# Designing a minibinder against a phage head morphogenesis domain

An aspartate on one of the target's helices does double duty in the starting complex: a binder tyrosine packs against it while a binder arginine pairs with its charge. The target is a phage head morphogenesis domain-containing protein from Actinomycetes, and the binder is a helical protein of 93 residues.

Target sequence: MSRVATLLAIRIRKAATQADLADIDAWWARVSPQIRQEIQLGQSATAFLTRRYLREHAALQGVDLSPVIVSLPSDQIDISLRVSGPVAFKDGMTQTGSEVAAARSMSRELEGTVARLTLAGGRQTTMQTFRARPAVMGWRRVIRGKGCPFCLMLRGRGVVYSKGTVNFRTHNHCRCTAELVYRRAAEPPDVRRLQQQWQEATAGTSGTEAIAAWRSYVRENNL

Starting binder: ESLQDRLIRLARRALREAEKYLDDPESYSLFRAINKFLQLVEDFDDMDTISDGFSELKKKVKSSNFDPDSPFYKILMKFLEKTQALLKAEKKQ

Folding the sequences together gives this model.
């Protein structure tokens, strides 16, 4: 799953190095249809692999799961790409006055956006299967690779049992996935540890203050 | 339908409508700010976090230097008003 996102990110970096910085809109008009198509293919690939995984994972737990087939709207792709592409470049030009700096920032944002959107195929398959299938009791975030403070916070929340809050959230550069839970059980030790660390780090805080305290804690403790 | 789903829908509509009027430096920065708020709402279900993020968005809009009569500004203010109303209604529960 992450290999598909990595290959697309490499192609985006190569495309961005060939951008016409004097006419970013003309460049975007040329490249964005192919980028969208590659993301859509990537979403289909991650959705397919996820359906296979969900069936196999459920079968090991004695559940005959029929995962849902998802379709993701293309207009959400287009807006996300535009924000990370030409809008990010133009904003960078306003803030720095440097074409090189603006292009570099745009390239990094595009890479993250492409990865996030590509992985959404699998993530939506998991979430919509949870919503649609009574056998699934809840879901839990799984961190893939290096966990950022945001992803660590969300993993520390443990299993989500409510179908009314079935939204697997990601940010740019996020590689996290979700696993389905078919029965109530004790949380894994790392989740319990993250819960204790969250309470310690954010004691007496709320909202963005709590998030800021958590980011500092994660950095200071090299989590 | 959850508060998160309502806020996501409002922000996406605002981005789609405002995209047509991206024609000056302030509009690019504000357009990205709407998207940052959308990502925050997609990532968090906590009312305090969402409210703080919305307050930061309102501050950025208020400190911006753009034409209040422009179509972009009108779309942005409509989005802010509707979002504020949803957040106030949720806090009363």
């Amino acid at each position: 799953m992450s290999r598909v996102a990595t290959l697309l990110a490499i192609r985006i970096r190569k495309a961005a190095t060939q951008a016409d910085l004097a006419d970013i809109d003309a460049w975007w008009a040329r490249v964005s249809p192919q980028i969208r198509q590659e993301i859509q293919l990537g979403q289909s690939a991650t959705a397919f692999l996820t359906r296979r995984y969900l069936r196999e994972h459920a079968a090991l737990q004695g559940v005959d799961l029929s995962p849902v087939i998802v379709s993701l709207p293309s207009d959400q792709i287009d807006i996300s790409l535009r924000v990370s592409g030409p809008v990010a470049f133009k904003d960078g030009m306003t803030q720095t006055g440097s074409e090189v700096a603006a292009a570099r920032s745009m390239s990094r944002e595009l890479e993250g956006t492409v990865a996030r959107l590509t992985l959404a195929g699998g993530r939506q398959t998991t979430m919509q299967t949870f919503r649609a299938r009574p056998a699934v009791m809840g879901w839990r975030r799984v961190i893939r690779g290096k966990g950022c403070p945001f992803c660590l916070m969300l993993r520390g929340r443990g299993v989500v049992y409510s179908k009314g809050t079935v939204n697997f959230r990601t940010h740019n550069h996020c590689r996290c996935t979700a696993e389905l839970v078919y029965r109530r059980a004790a949380e894994p030790p790392d989740v319990r540890r993250l819960q204790q660390q969250w309470q310690e780090a954010t004691a007496g805080t709320s909202g963005t203050e709590a998030i800021a305290a958590w980011r500092s804690y994660v950095r200071e403790n090299n989590l | 339908e959850s508060l998160q789903d309502r806020l996501i829908r409002l922000a996406r509509r605002a981005l789609r409508e405002a995209e047509k009027y991206l024609d000056d430096p302030e509009s690019y920065s504000l357009f990205r700010a709407i998207n940052k708020f959308l990502q925050l709402v997609e990532d968090f279900d906590d009312m305090d976090t969402i409210s703080d993020g919305f307050s930061e968005l309102k501050k950025k809009v208020k400190s911006s230097n753009f034409d209040p009569d422009s179509p972009f500004y009108k779309i942005l203010m409509k989005f802010l008003e509707k979002t504020q109303a949803l957040l106030k209604a949720e806090k009363k529960q």

Every structure and outcome here is computed, and none rests on a binding measurement. Each round applies script-chosen edits to the current lead, the best design so far. Edits arrive in groups, so explanations are inferences.

## The binder's first two helices and their neighbours

Round 1: what do R12L, E19Q, R32P and D52N do? Binder R12 lies against target Q76, E19 pairs with target R82, R32 with target D91 and E109, and D52 hydrogen-bonds to target T208.

Result: predicted affinity falls sharply, and no reliable complex emerges. Proline is a likely culprit, since it removes R32's charge and disrupts helical hydrogen bonding.

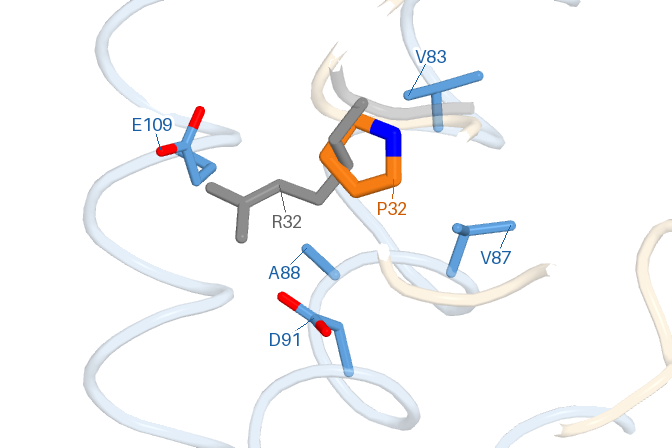
R32P beside target V87, D91 and E109, with the old side chain gray, the new one orange and target residues blue. Each close-up shows one of several predicted models, with close polar atoms joined by dashes; the text counts only contacts that most of the models share.

Round 2: how about S2A, E19Q and D48N? Besides E19's salt bridge, these touch binder S2, which grazes target G164, and D48, which rests on target S206 and G207.

Result: the edits are predicted to be neutral, so the lead stays. Q19 packs on target I79 while binder D23 takes over R82, which may compensate.

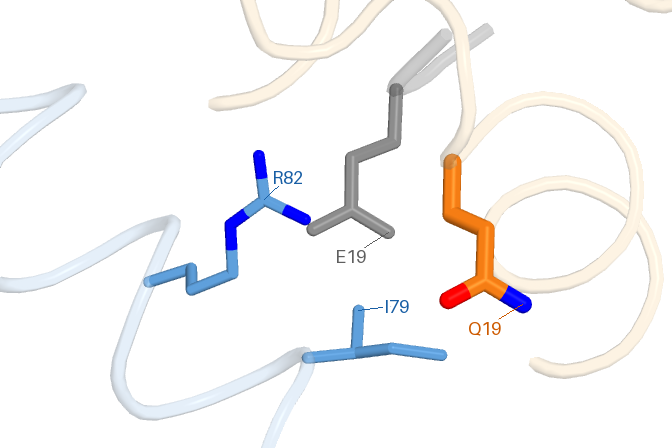
E19Q with target I79 and R82.

Round 3: what follows from R12F, N35H and D45A? Binder R12 contacts target Q76, N35 in helix 2 contacts target V83, and loop residue D45 pairs with target R157.

Result: predicted binding is stronger, and this becomes the current lead. F12 keeps the Q76 contact, H35 keeps V83 and adds a hydrogen bond to target S80, and binder D46 inherits R157. The two rings may cover the target helix better.

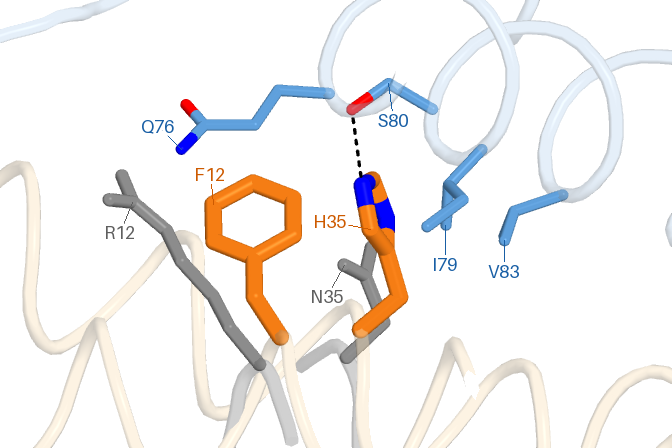
N35H and R12F with target Q76, I79, S80 and V83.

Round 4: where do L15Y, S29A and D52R lead? Binder L15 sits on target I79, S29 brushes target D91, and D52 in helix 3 bonds to the backbone of target T208.

Result: predicted affinity is much lower. Y15 reaches target V83, but the binder shifts, its F31 leaves V83, and R52 finds no lasting partner. The larger tyrosine may be displacing F31.

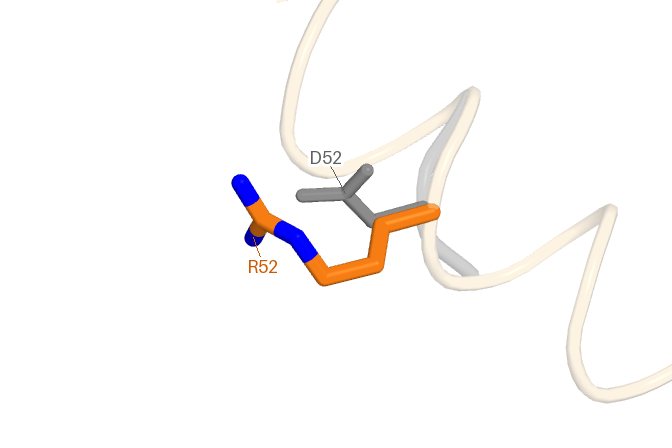
D52R, with the old binder laid onto the new pose and no target residue near enough to draw.

Round 5: what about L15F and A45V? Binder L15 packs against target I79, while A45 has no regular contact.

Result: predicted affinity is about the same, and neither edit is kept. F15 stays on I79 as the binder moves. Binder F31 loses target V83 and V87, perhaps offset by new salt bridges to target R82 and R131.

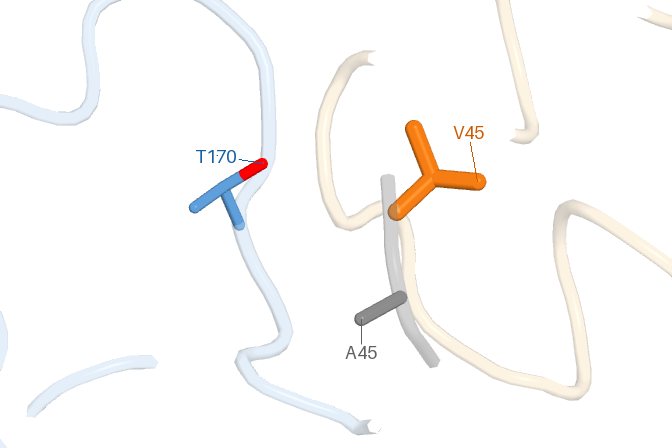
A45V near target T170, with the old binder laid onto the new pose.

## The charged contacts and binder position 28

Round 6: how do E19N, E42L, D48L and D52I fare? These binder acids meet target R82, R116, G207 and T208 respectively, the first two through salt bridges.

Result: the set is predicted to weaken binding. N19 still hydrogen-bonds to R82, but none of the new hydrophobic side chains settles on the target. Polar contacts seem to be surrendered for little return.

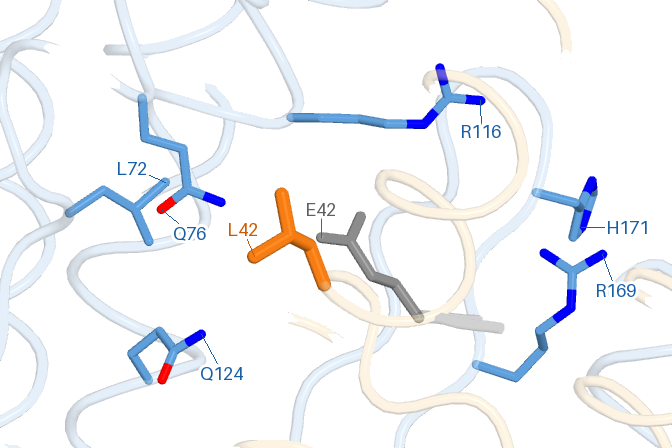
E42L with target L72, Q76 and R116.

Round 7: what happens with R16I, E19Q, Y28K and D46Q? Binder R16, E19 and D46 form salt bridges with target D75, R82 and R157, and Y28 lies across target K90 and D91.

Result: predicted affinity falls. Those bridges disappear, and K28 packs on target V87 and K90 but leaves D91. Lost charge pairing could explain it, as could placing one lysine beside another.

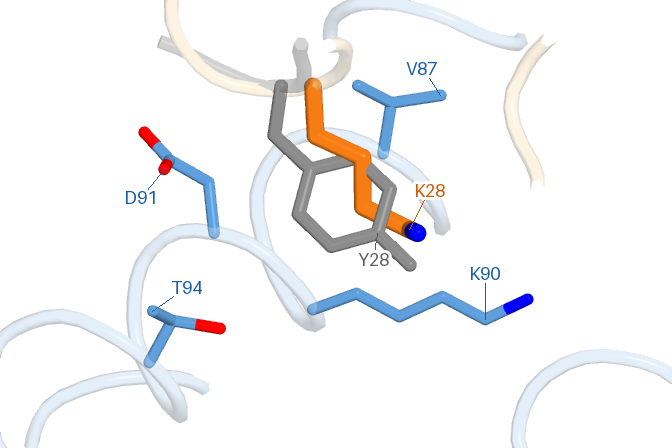
Y28K with target V87, K90, D91 and T94.

Round 8: what comes of S2I, Y28R and E42Y? Binder S2 skims target T165, Y28 covers target K90 and D91, and E42 pairs with target R116.

Result: predicted binding is weaker. I2 reaches target R131, R28 bonds to target T94, and Y42 turns to target L72 and Q76. The binder shifts and its D52 lets go of T208, so the new contacts may cost more than they bring.

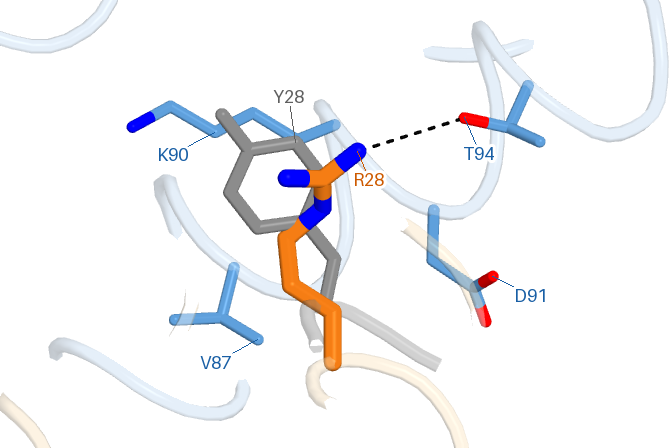
Y28R with target V87, K90, D91 and T94.

## The end of binder helix 2 and the following loop

Round 9: what do Q4V, D43Q and F44H change? Binder Q4 lightly touches the target loop around N167, D43 pairs with target R116, and F44 packs on target F150, M153 and L154.

Result: the combination is predicted to be deleterious. Q43 moves to target F150 and H171, while H44 keeps M153. Binder H35 loses target S80 and D46 loses target R157, suggesting a disturbance that spreads.

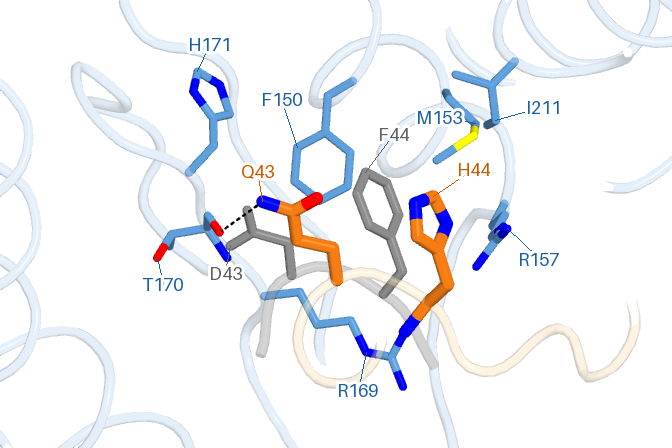
D43Q and F44H with target F150, M153, R157 and H171.

Round 10: and Y28Q with E42Y? Binder Y28 rests on target K90 and D91, and E42 holds target R116.

Result: predicted affinity drops steeply, leaving no dependable binding mode. Altering both ends of helix 2 may remove too much support, though the cost cannot be divided between them.

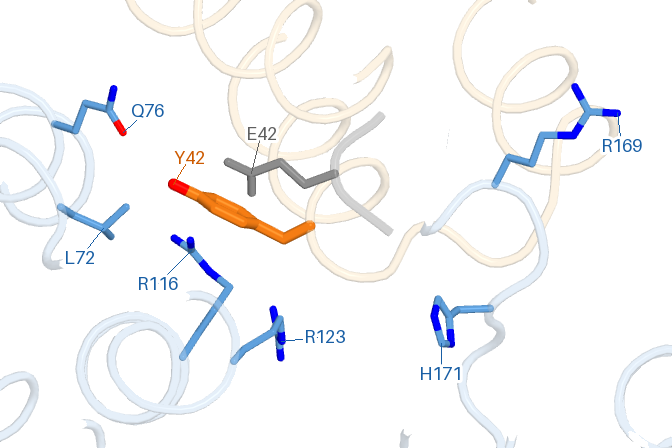
E42Y with target L72, Q76 and R116.

Round 11: how does the binder take D5F, E42W and D48I? Its D5 hydrogen-bonds to target N167, E42 pairs with target R116, and D48 grazes target G207.

Result: predicted affinity is lower. W42 packs on target L72 and L117, F5 makes only glancing contact, and I48 makes nothing lasting. Like leucine and tyrosine, tryptophan at 42 abandons R116, which probably suits a polar partner.

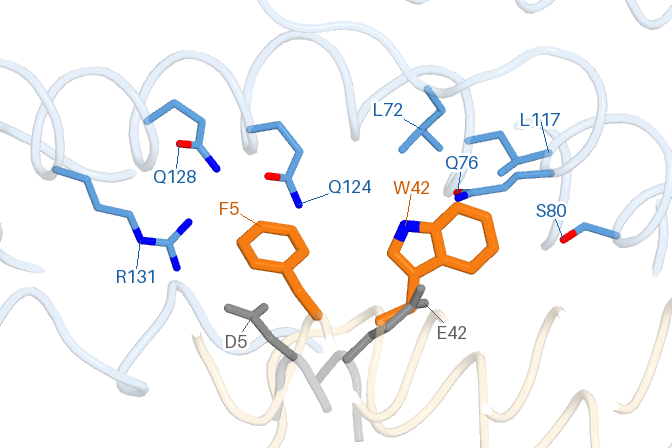
E42W and D5F with target L72, L117, Q128 and R131.

## The middle of helix 2, helix 3 and the binder's N-terminus

Round 12: what is the effect of S29N, R32M and T49W? Binder S29 and T49 brush target D91 and I211. R32 lies along target V87 and A88 and pairs with D91 and E109.

Result: these edits are predicted to weaken binding. N29 bonds to D91, W49 packs on target F150 and I211, and M32 preserves the packing. Methionine mimics arginine's hydrocarbon stem without its charge, so the missing salt bridges are the likely cost.

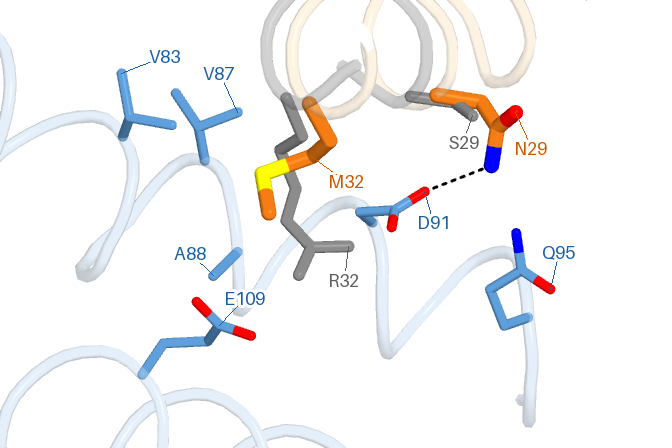
R32M and S29N with target V87, A88, D91 and E109.

Round 13: what about S2F and T49S? Binder S2 and T49 only skim target T165 and I211.

Result: predicted affinity rises, giving a new current lead. F2 packs on target R131 and G164, and an aromatic face can suit arginine's flat, charged tip. Isoleucine reached the same residues without a gain, so the ring or the accompanying S49 may matter. The binder shifts and sheds contacts with target M153, R157 and T208, which therefore look dispensable.

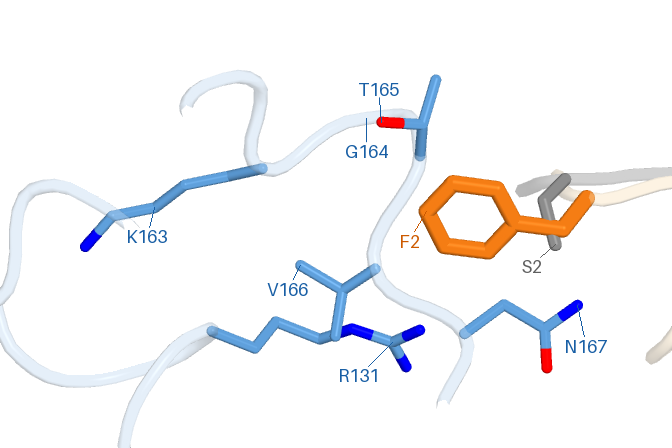
S2F with target R131, G164 and T165.

Round 14: how do D5Q and D43E perform? Binder D5 lies at the edge of target R131, and D43 pairs with target R116.

Result: predicted binding is weaker. Q5 drifts toward target Q128, and E43 only brushes the target loop from F168 to H171. Uncharged Q5 may miss R131's attraction, while E43 keeps its charge yet loses the bridge, perhaps through its extra length.

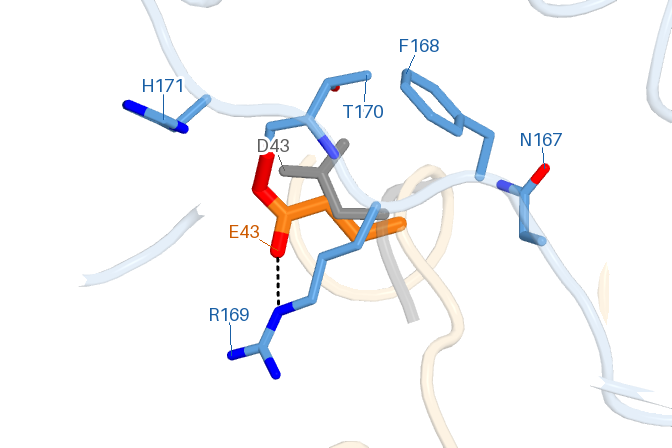
D43E near target F168, R169, T170 and H171, with the old binder laid onto the new pose.

Round 15: what do Q4R, D5T and L22P bring? Binder Q4 hydrogen-bonds to target N167, while D5 and L22 graze target R131 and V87.

Result: the trio is predicted to be deleterious. The N167 bond goes, T5 and P22 lack regular contacts, and binder F31 and R32 slip off target V83 and V87 respectively. Proline may distort the loop that positions helix 2.

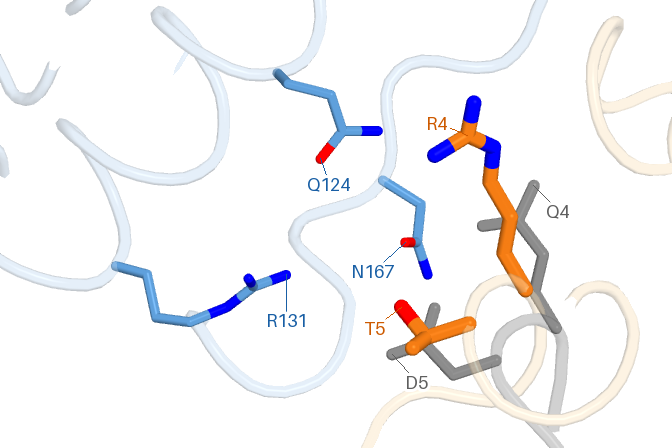
Q4R and D5T with target Q124, R131 and N167.

## Around target R82, R116 and R169

Round 16: what happens with E19D and F44R? Binder E19 pairs with target R82, and F44 now only brushes target R169.

Result: predicted affinity is essentially unchanged, and the lead stays. D19 keeps the salt bridge and R44 finds no partner. Either acid seems to serve at 19, and the ring at 44 appears to add little in this lead.

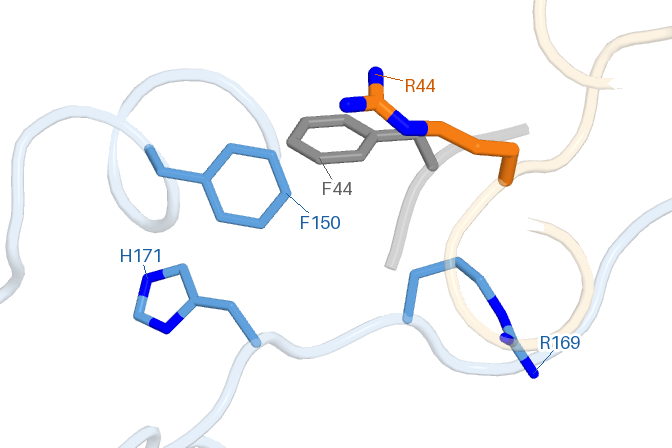
F44R with target F150, R169 and H171.

Round 17: what follows from L10A, Q39V, E42Q and F44G? Binder L10 has no lasting target contact, Q39 grazes target T113 and R116, E42 pairs with R116, and F44 skims target R169.

Result: the edits are predicted to strengthen binding and are kept. V39 packs on R116 and Q42 hydrogen-bonds to it, although binder D43's bridge is lost. A10 remains off the interface, and G44 lightly touches the target loop. Packing plus a hydrogen bond may replace the charge pairs, and glycine may relax the binder's loop.

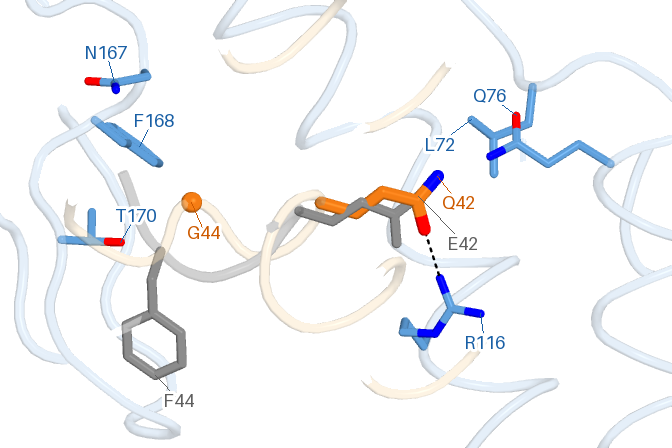
F44G and E42Q with target R116, N167, F168 and T170, with the old binder laid onto the new pose.

## What this target wants

The round 17 design is the best overall, with a confidently modelled interface and far higher predicted affinity than the start. It carries S2F, L10A, R12F, N35H, Q39V, E42Q, F44G, D45A and T49S.

Final binder: EFLQDRLIRAAFRALREAEKYLDDPESYSLFRAIHKFLVLVQDGADMDSISDGFSELKKKVKSSNFDPDSPFYKILMKFLEKTQALLKAEKKQ

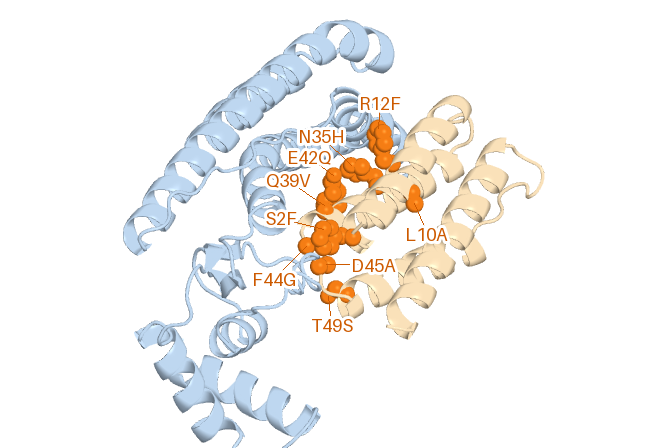
The final complex, target pale blue and binder pale orange, with side chains that differ from the start as orange spheres.

The predictions favor a binder whose first two helices cover the target stretch from D75 to T94. Hydrophobic F12 and L15 meet target I79, F31 covers target V83 and V87, and Y28 lies across target K90 and D91. H35 adds a ring that can hydrogen-bond to target S80.

Around this packing, they favor matched charges: binder R32 for target D91 and E109, R16 for target D75, and an acid at 19 for target R82, although a neighbouring acid can stand in. Target R131 is served by aromatic F2, polar Q4 and acidic D5. Target R116 suits a compact hydrophobic residue at 39 and glutamine or glutamate at 42. Helix 3 and the loop before it need no firm target contact in the final model.

The predictions argue against proline at 22 or 32, removing the charge at 32, replacing Y28 or D5, and hydrophobic or aromatic side chains at 42. Each was tested alongside other edits, so these are patterns rather than isolated effects.